The target is the virus tail fibre assembly protein lambda gpK, from Pseudomonadota.

Target sequence: MATKTTGAELKAFYNDDQYWRKTPDSGSDDVWHEDLVLVVNGAEVDDHFSIEDDLKNDDQVTIVDGFVTSNIAGFKEVSFESFFKAWRKKQNTAYLSVSVPKEKLEAVRAAIIAAGGSVA

Starting nanobody, numbered sequentially along the chain: QVQLQESGGGLVQPGGSLRLSCAASGSIFSKFDLGWYRQPPGKQREWVATITSDGSTYYADSVKGRFAISRDNAKNTVYLQMNDLKPEDTAVYYCNARYLRRRSWGQGTQVTVSS

Folding the sequences together gives this model.
């Protein structure tokens, strides 16, 4: 199923400079996308469309196609949809660090899992 | 999506000059940062020059003073003037257009500097 979002959420994703690994110099590649296909309010947009300039906060957006790539060593090309979903998941995830006595480690790990969290 | 087509490559003697052109279609050209990259034989693609949408120019150290990038927004075209060419400038040269997170690449044009 194609991923649906709002204009507001897609713009927030698109403007997240850390997630896109923007670098400040004029010769370094960052993470970028190619071949993006969006449906906005039921109509496929053309290559004049700009997420930054043309997308309204309340627009209903479907991500249909596109990919994300980089020259960063080890970066694996992914679909635009997958890159967006991974970002969305990070927005809904909190991280914490804990200190526990060694004899209580498994009990604390189990409590975190029981509450719906994840432990490495 | 923006389509880019390079031209002007060829064989040239050391010390010679070439002018590369890249024509863009299908998009709003004046908003793009435009650039040239090159891939020497057996090496990774490397950045050569950039001209921003506001006209500022930037160059890799290896080409400063020898190469000049320019743009003609009325013709949707970016140029790379290459002077004082050296054998190490031999590469496939790629045109690149960037707008925010979006990039487009041309298919490349071969430049060979050989005596």
């Amino acid at each position: 199923m194609a991923t649906k979002t709002t204009g507001a959420e897609l713009k927030a994703f698109y403007n997240d400079d850390q997630y896109w690994r923007k670098t400040p110099d004029s010769g370094s590649d960052d993470v970028w996308h190619e071949d993006l296909v969006l449906v906005v309010n039921g109509a496929e947009v053309d290559d004049h469309f700009s997420i930054e300039d043309d997308l309204k906060n309340d627009d209903q957006v479907t991500i249909v196609d596109g990919f994300v790539t980089s020259n960063i060593a080890g970066f694996k090309e992914v679909s635009f949809e997958s890159f967006f979903k991974a970002w969305r998941k990070k927005q809904n995830t909190a991280y914490l660090s804990v200190s526990v006595p060694k004899e209580k480690l498994e009990a604390v790990r189990a409590a975190i899992i029981a509450a719906g969290g994840s432990v490495a | 999506q923006v389509q880019l087509q390079e031209s002007g490559g060829g064989l040239v003697q050391p010390g010679g000059s070439l002018r590369l052109s890249c024509a863009a279609s299908g998009s709003i050209f004046s908003k793009f940062d435009l650039g040239w990259y090159r891939q020497p034989p057996g090496k990774q693609r490397e950045w050569v020059a950039t001209i921003t949408s506001d006209g500022s120019t930037y160059y890799a150290d290896s080409v400063k003073g020898r190469f000049a990038i320019s743009r003609d927004n009325a013709k949707n075209t970016v140029y790379l003037q290459m002077n004082d060419l050296k054998p190490e400038d031999t590469a496939v040269y790629y045109c690149n257009a960037r707008y925010l997170r979006r990039r487009s690449w041309g298919q490349g044009t071969q430049v060979t500097v050989s005596s």

All structures and outcomes here are computed rather than measured, so any effect on binding may be mistaken.

## Design 1: position 27

What does S27→R in the binder's CDR1 do? The design ranks about level with the starting nanobody. Serine only grazes target D47 and H48, whereas arginine rests against H48, hydrogen-bonds to its backbone and forms a salt bridge with D54. These added contacts bring no clear benefit, and S27 stays.

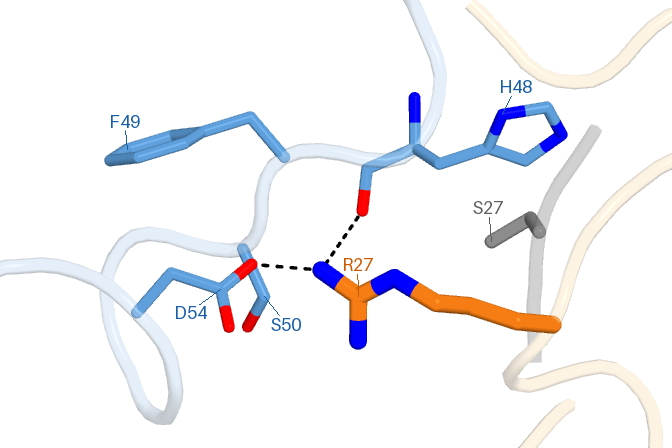
S27→R near target H48 and D54, with the old binder laid onto the new pose, the old side chain gray, the new one orange and target residues blue. Throughout, dashed lines are the polar contacts of just the one model drawn; a bond that most other predictions lack is treated as absent in the text.

## Design 2: position 102

How does R102→H in CDR3 fare? Predicted affinity decreases. Arginine lies against target H33 and hydrogen-bonds to the backbone of D47. Histidine is shorter and mostly neutral, but the mutant cannot be placed reliably on the target, so the cause is uncertain. R102 is kept.

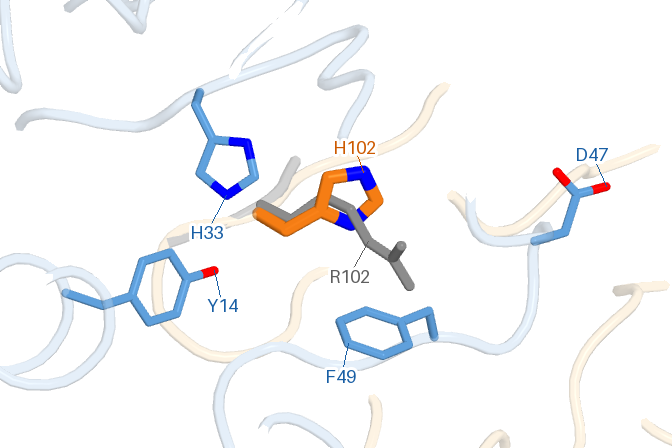
R102→H with target H33 and D47.

## Design 3: position 101

What follows from R101→V in CDR3? This design ranks lower. Arginine packs against target Y14, D17 and W20, hydrogen-bonds with Y14, forms a salt bridge with D17 and pairs backbone to backbone with H33. The mutant has no dependable pose, probably because valine lacks the reach and charge for this aromatic, acidic site. R101 remains.

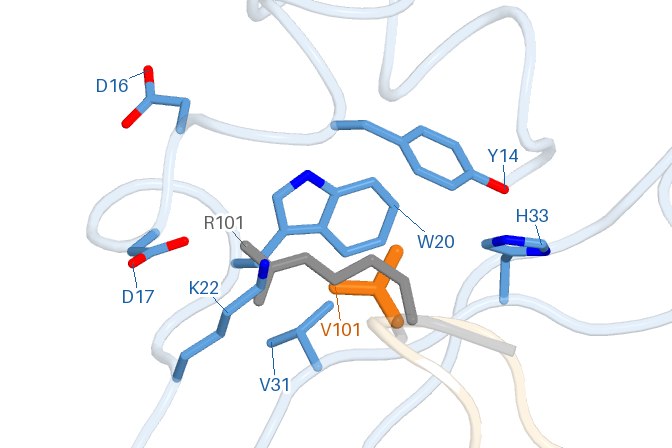
R101→V among target Y14, D17, W20 and H33.

## Design 4: position 58

Does Y58→F in CDR2 matter? Predicted affinity is essentially unchanged. Tyrosine leans on target S26, while phenylalanine, lacking the hydroxyl, makes no lasting contact. That touch seems to contribute little, and the starting nanobody is still the running best.

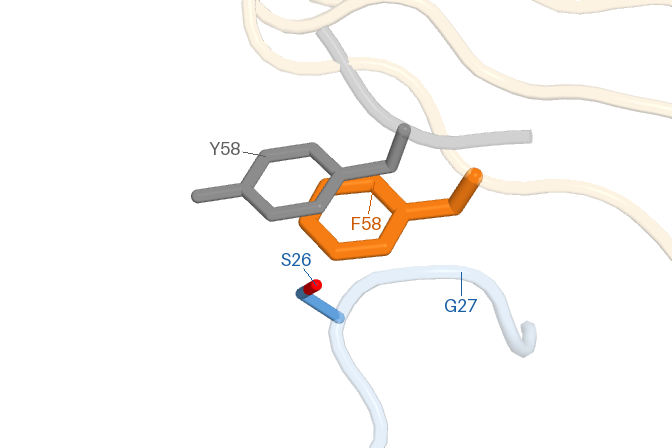
Y58→F beside target S26 and G27.

## Design 5: position 103

What happens with R103→F in CDR3? The design is predicted to bind more tightly. Phenylalanine gives up arginine's salt bridges to target D29 and D30 but keeps the packing on W32 and the backbone hydrogen bond with H33. Elsewhere, binder W105 now meets W32, and binder Q1 and Y58 settle against target D47 and D25, respectively.

An aromatic ring beside the tryptophan is plausibly worth more than the salt bridges, which must compete with water. This becomes the running best.

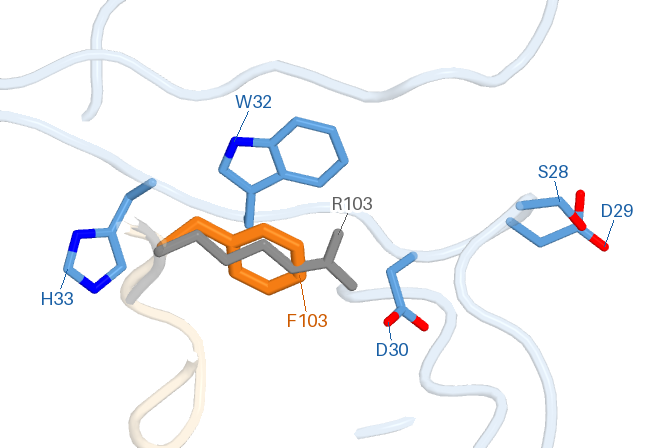
R103→F with target D29, D30, W32 and H33.

## Design 6: position 103

How does F103→T compare with the running best? Predicted affinity decreases sharply. Phenylalanine covers target W32 while its backbone pairs with H33, but threonine yields no trustworthy complex. A small polar side chain probably offers the tryptophan too little surface, and F103 is retained.

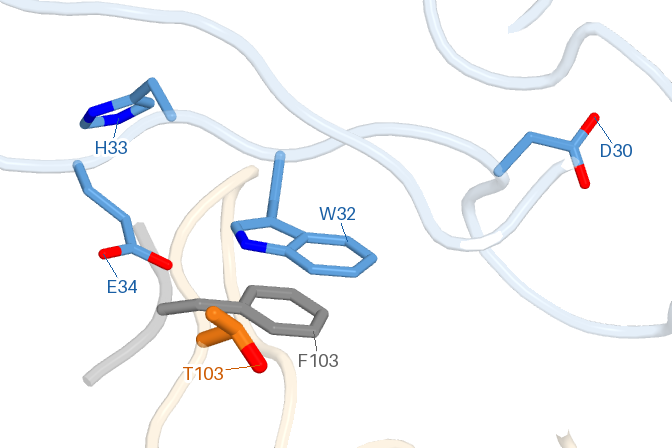
F103→T near target W32 and H33.

## Design 7: position 98

What is the effect of R98→Y in CDR3? The design ranks far lower. Arginine forms a salt bridge with target D30, although it also sits near the positive K22. With tyrosine, the binder's placement becomes uncertain. Losing the charge, or fitting a broad ring here, may cost more than is saved by removing that repulsion. R98 stays.

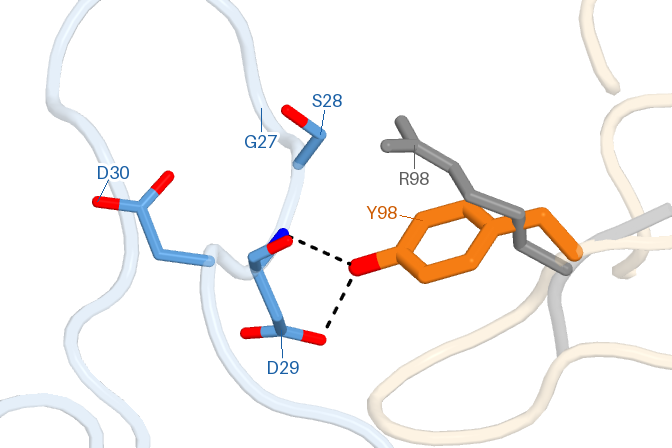
R98→Y alongside target G27, S28, D29 and D30.

## Design 8: position 58

Does Y58→Q shift the prediction? The ranking hardly moves. In the running best, tyrosine packs against target D25, whereas glutamine only brushes D25 and S26. Together with the phenylalanine result, this suggests a tolerant position. The mutation is not carried forward.

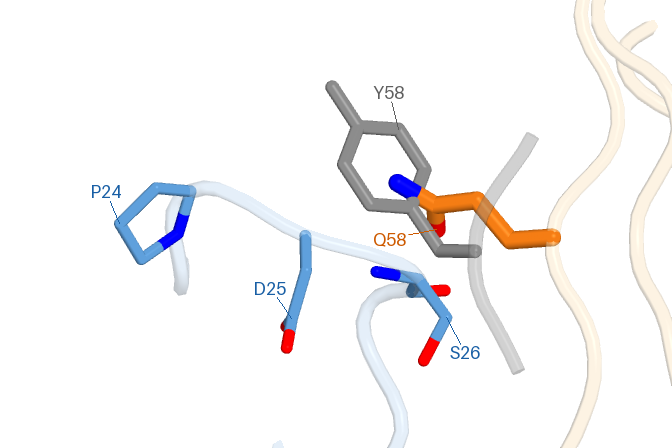
Y58→Q next to target D25 and S26.

## Design 9: position 103

What does F103→L do? It is predicted to bind more weakly. Leucine preserves both the packing on target W32 and the backbone bond to H33, and binder R98 even loses its proximity to target K22. The contacts alone therefore do not explain the decline. A flat ring may fit the tryptophan better than a branched aliphatic group does, and F103 remains.

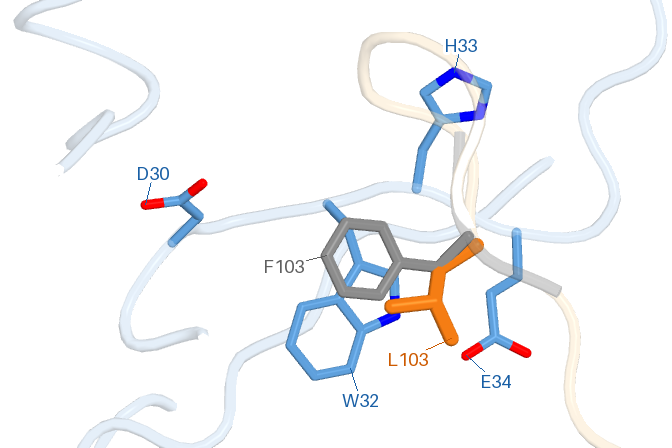
F103→L with target W32 and H33.

## Design 10: positions 27 and 101

How do S27→R and R101→G fare together? The pair ranks much lower. Beforehand, serine scarcely reaches target H48, while R101 engages Y14, D17, W20 and H33. Afterwards, no reliable pose emerges. Since S27→R alone was neutral in the starting nanobody, removing the side chain at 101 is the likelier cause. Neither mutation is kept.

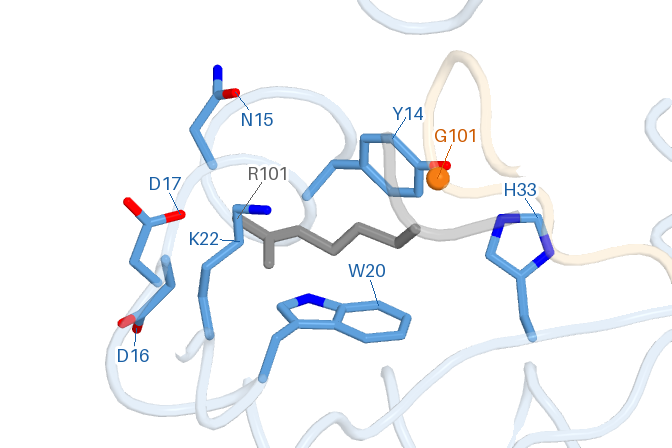
R101→G near target Y14, D17, W20 and H33, with the variant laid onto the earlier design's pose.

## Design 11: position 103

What comes of F103→Y? Predicted affinity increases. Tyrosine retains the contact with target W32 and the backbone pairing with H33, and it also packs against D30 and hydrogen-bonds to it. The hydroxyl apparently lets one side chain serve both the tryptophan and its acidic neighbourhood. This design is the new running best.

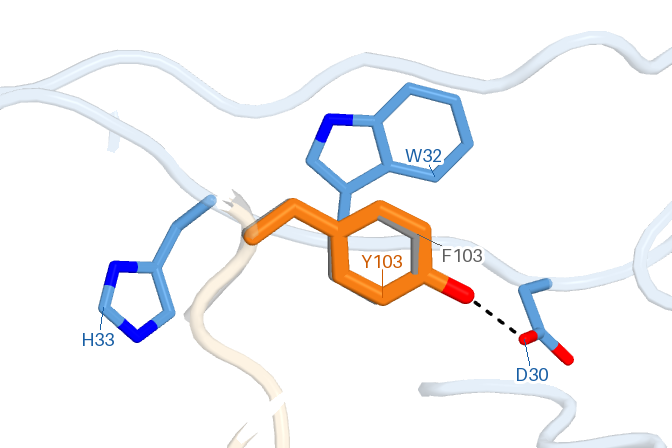
F103→Y with target D30, W32 and H33.

## Design 12: positions 101 and 103

What is the result of combining R101→E with Y103→H? The design is predicted to bind far more weakly, and its position on the target is unresolved. Glutamate would put a negative charge where arginine pairs with target D17. Histidine would offer W32 a smaller ring and might fall short of D30. Either could be responsible, and both are dropped.

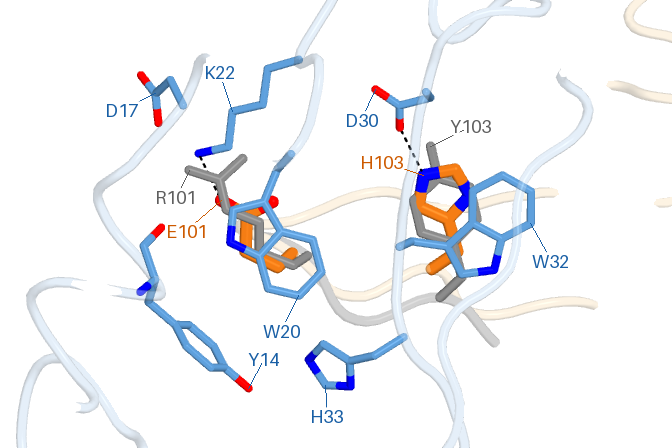
R101→E and Y103→H with target Y14, D17, W20, D30 and W32.

## Design 13: positions 98 and 103

Where does R98→W with Y103→K rank? It ranks far below the running best. Both original residues engage target D30, arginine by a salt bridge and tyrosine by a hydrogen bond, and tyrosine also covers W32. The double mutant gives no convincing pose, so its new lysine evidently does not make up for what is removed. The two effects cannot be separated, and R98 and Y103 stay.

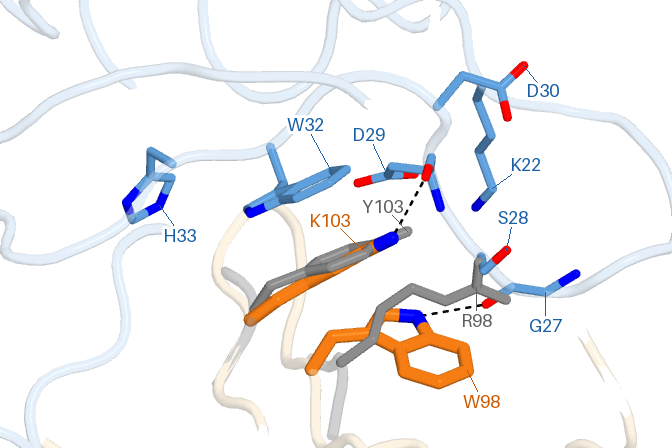
R98→W and Y103→K near target K22, D29, D30 and W32.

## Design 14: positions 99 and 100

What do Y99→R and L100→G in CDR3 do together? The design ranks higher. Arginine replaces tyrosine's hydrogen bond to target D53 with a salt bridge and also hydrogen-bonds to the backbone of H48. Glycine gives up most of leucine's packing against target Y14 and E52.

The wider interface shifts too. Binder R45, T50 and R102 gain hydrogen bonds to target N71, G27 and H33, respectively, while binder R98 and Y103 lose their bonds to D30. Charge pairing at 99 may help, as may a more flexible loop at 100, but neither is tested alone. Both mutations enter the running best.

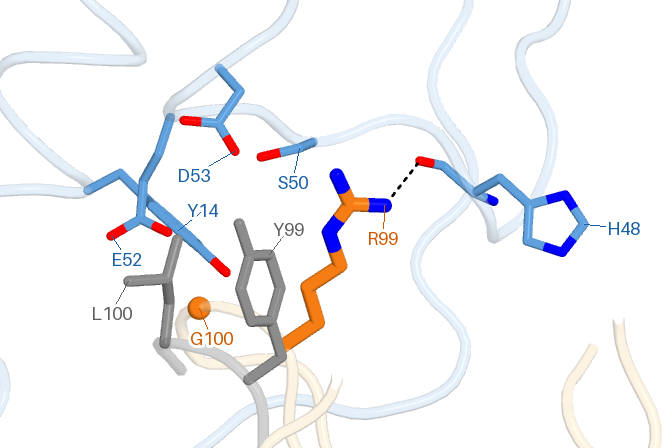
Y99→R and L100→G with target Y14, H48, E52 and D53.

## Design 15: position 28

Does I28→L in CDR1 make a difference? Predicted affinity stays about the same. Both isomers rest on target H48, so the branching seems unimportant. The backbone hydrogen bond from binder R45 to target N71 disappears without evident cost. I28 is retained.

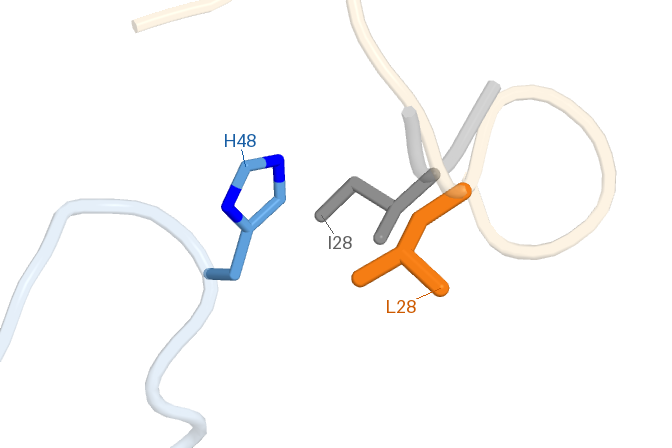
I28→L beside target H48.

## Design 16: position 102

How does the charge reversal R102→D fare? It ranks about level with the running best. Arginine here packs on target H33, L36 and D47, hydrogen-bonds with H33 and L36, and forms a salt bridge with D47. Aspartate keeps only the packing on H33, while binder R99 gains a contact with target S50.

A positive charge thus seems dispensable in this background. The contacts do not explain why aspartate is tolerated when histidine ranked lower in the starting nanobody. R102 stays.

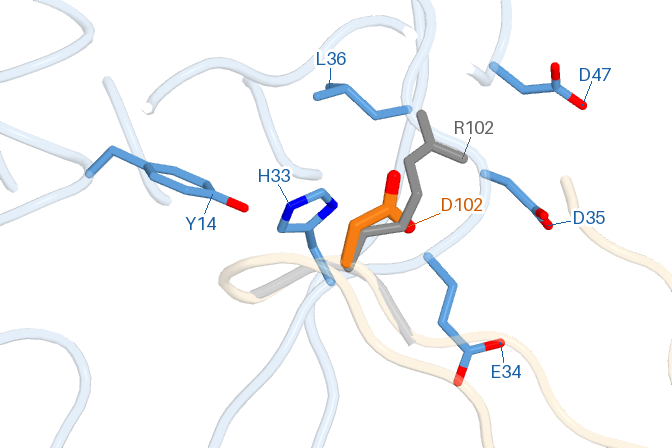
R102→D with target H33, L36 and D47.

## Design 17: position 103

What happens when Y103→R restores the starting residue? Predicted affinity decreases. Tyrosine now packs on target D29 and W32 and hydrogen-bonds to D29. Arginine keeps the W32 contact and H33 backbone pairing, but exchanges D29 for contacts with G27 and a salt bridge with D30. Binder R45 and W47 also lose touch with target N71 and S28, respectively. Again an aromatic ring appears to suit this site better than a positive charge, and Y103 is kept.

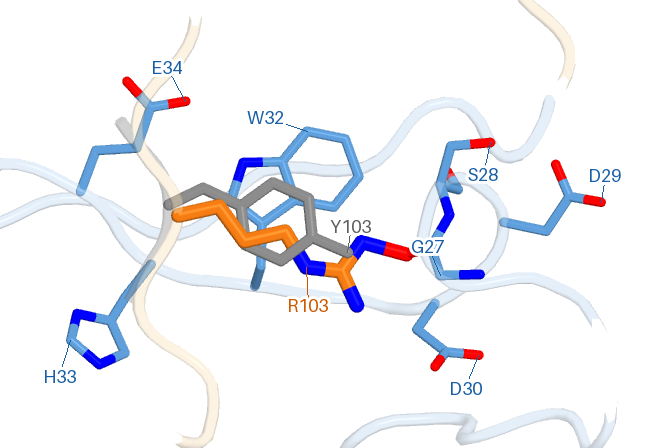
Y103→R among target G27, D29, D30, W32 and H33.

## What the predictions favor

The overall best is design 14, which carries Y99→R, L100→G and R103→Y and ranks far higher than the starting nanobody.

Final sequence: QVQLQESGGGLVQPGGSLRLSCAASGSIFSKFDLGWYRQPPGKQREWVATITSDGSTYYADSVKGRFAISRDNAKNTVYLQMNDLKPEDTAVYYCNARRGRRYSWGQGTQVTVSS

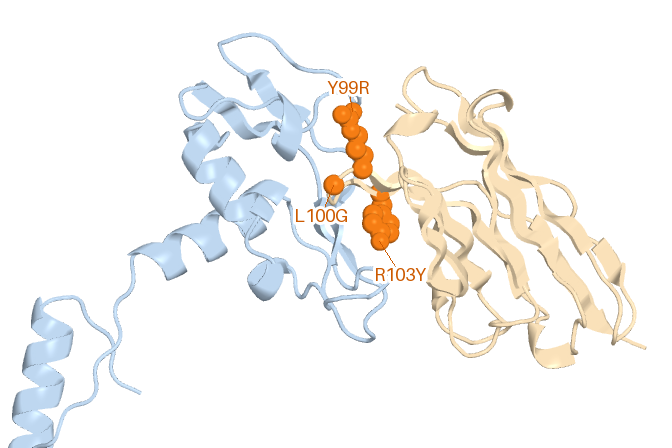
The whole final complex, with the target pale blue, the binder pale orange and side chains that differ from the start shown as orange spheres.

The predictions favor an interface carried by CDR3, whose backbone pairs with the target's strand at H33. Binder position 103 prefers a large aromatic ring against target W32, ideally tyrosine, which can also hydrogen-bond to D29 or D30. Position 101 favors arginine, long enough to lie against target Y14 and W20 and charged to meet D17 in the same helical patch. Arginine is also preferred at 98, facing target D29 and D30. Arginine at 99, reaching target D53, is supported only in combination with glycine at 100.

The modelled results argue against short or acidic side chains at 101, aromatics at 98, and threonine, leucine or arginine at 103. Position 102 is ambiguous, with histidine disfavored early and aspartate tolerated later, while the mutations tried at 27, 28 and 58 change little. Although the target's surface is acidic, an extra salt bridge does not by itself promise higher predicted affinity.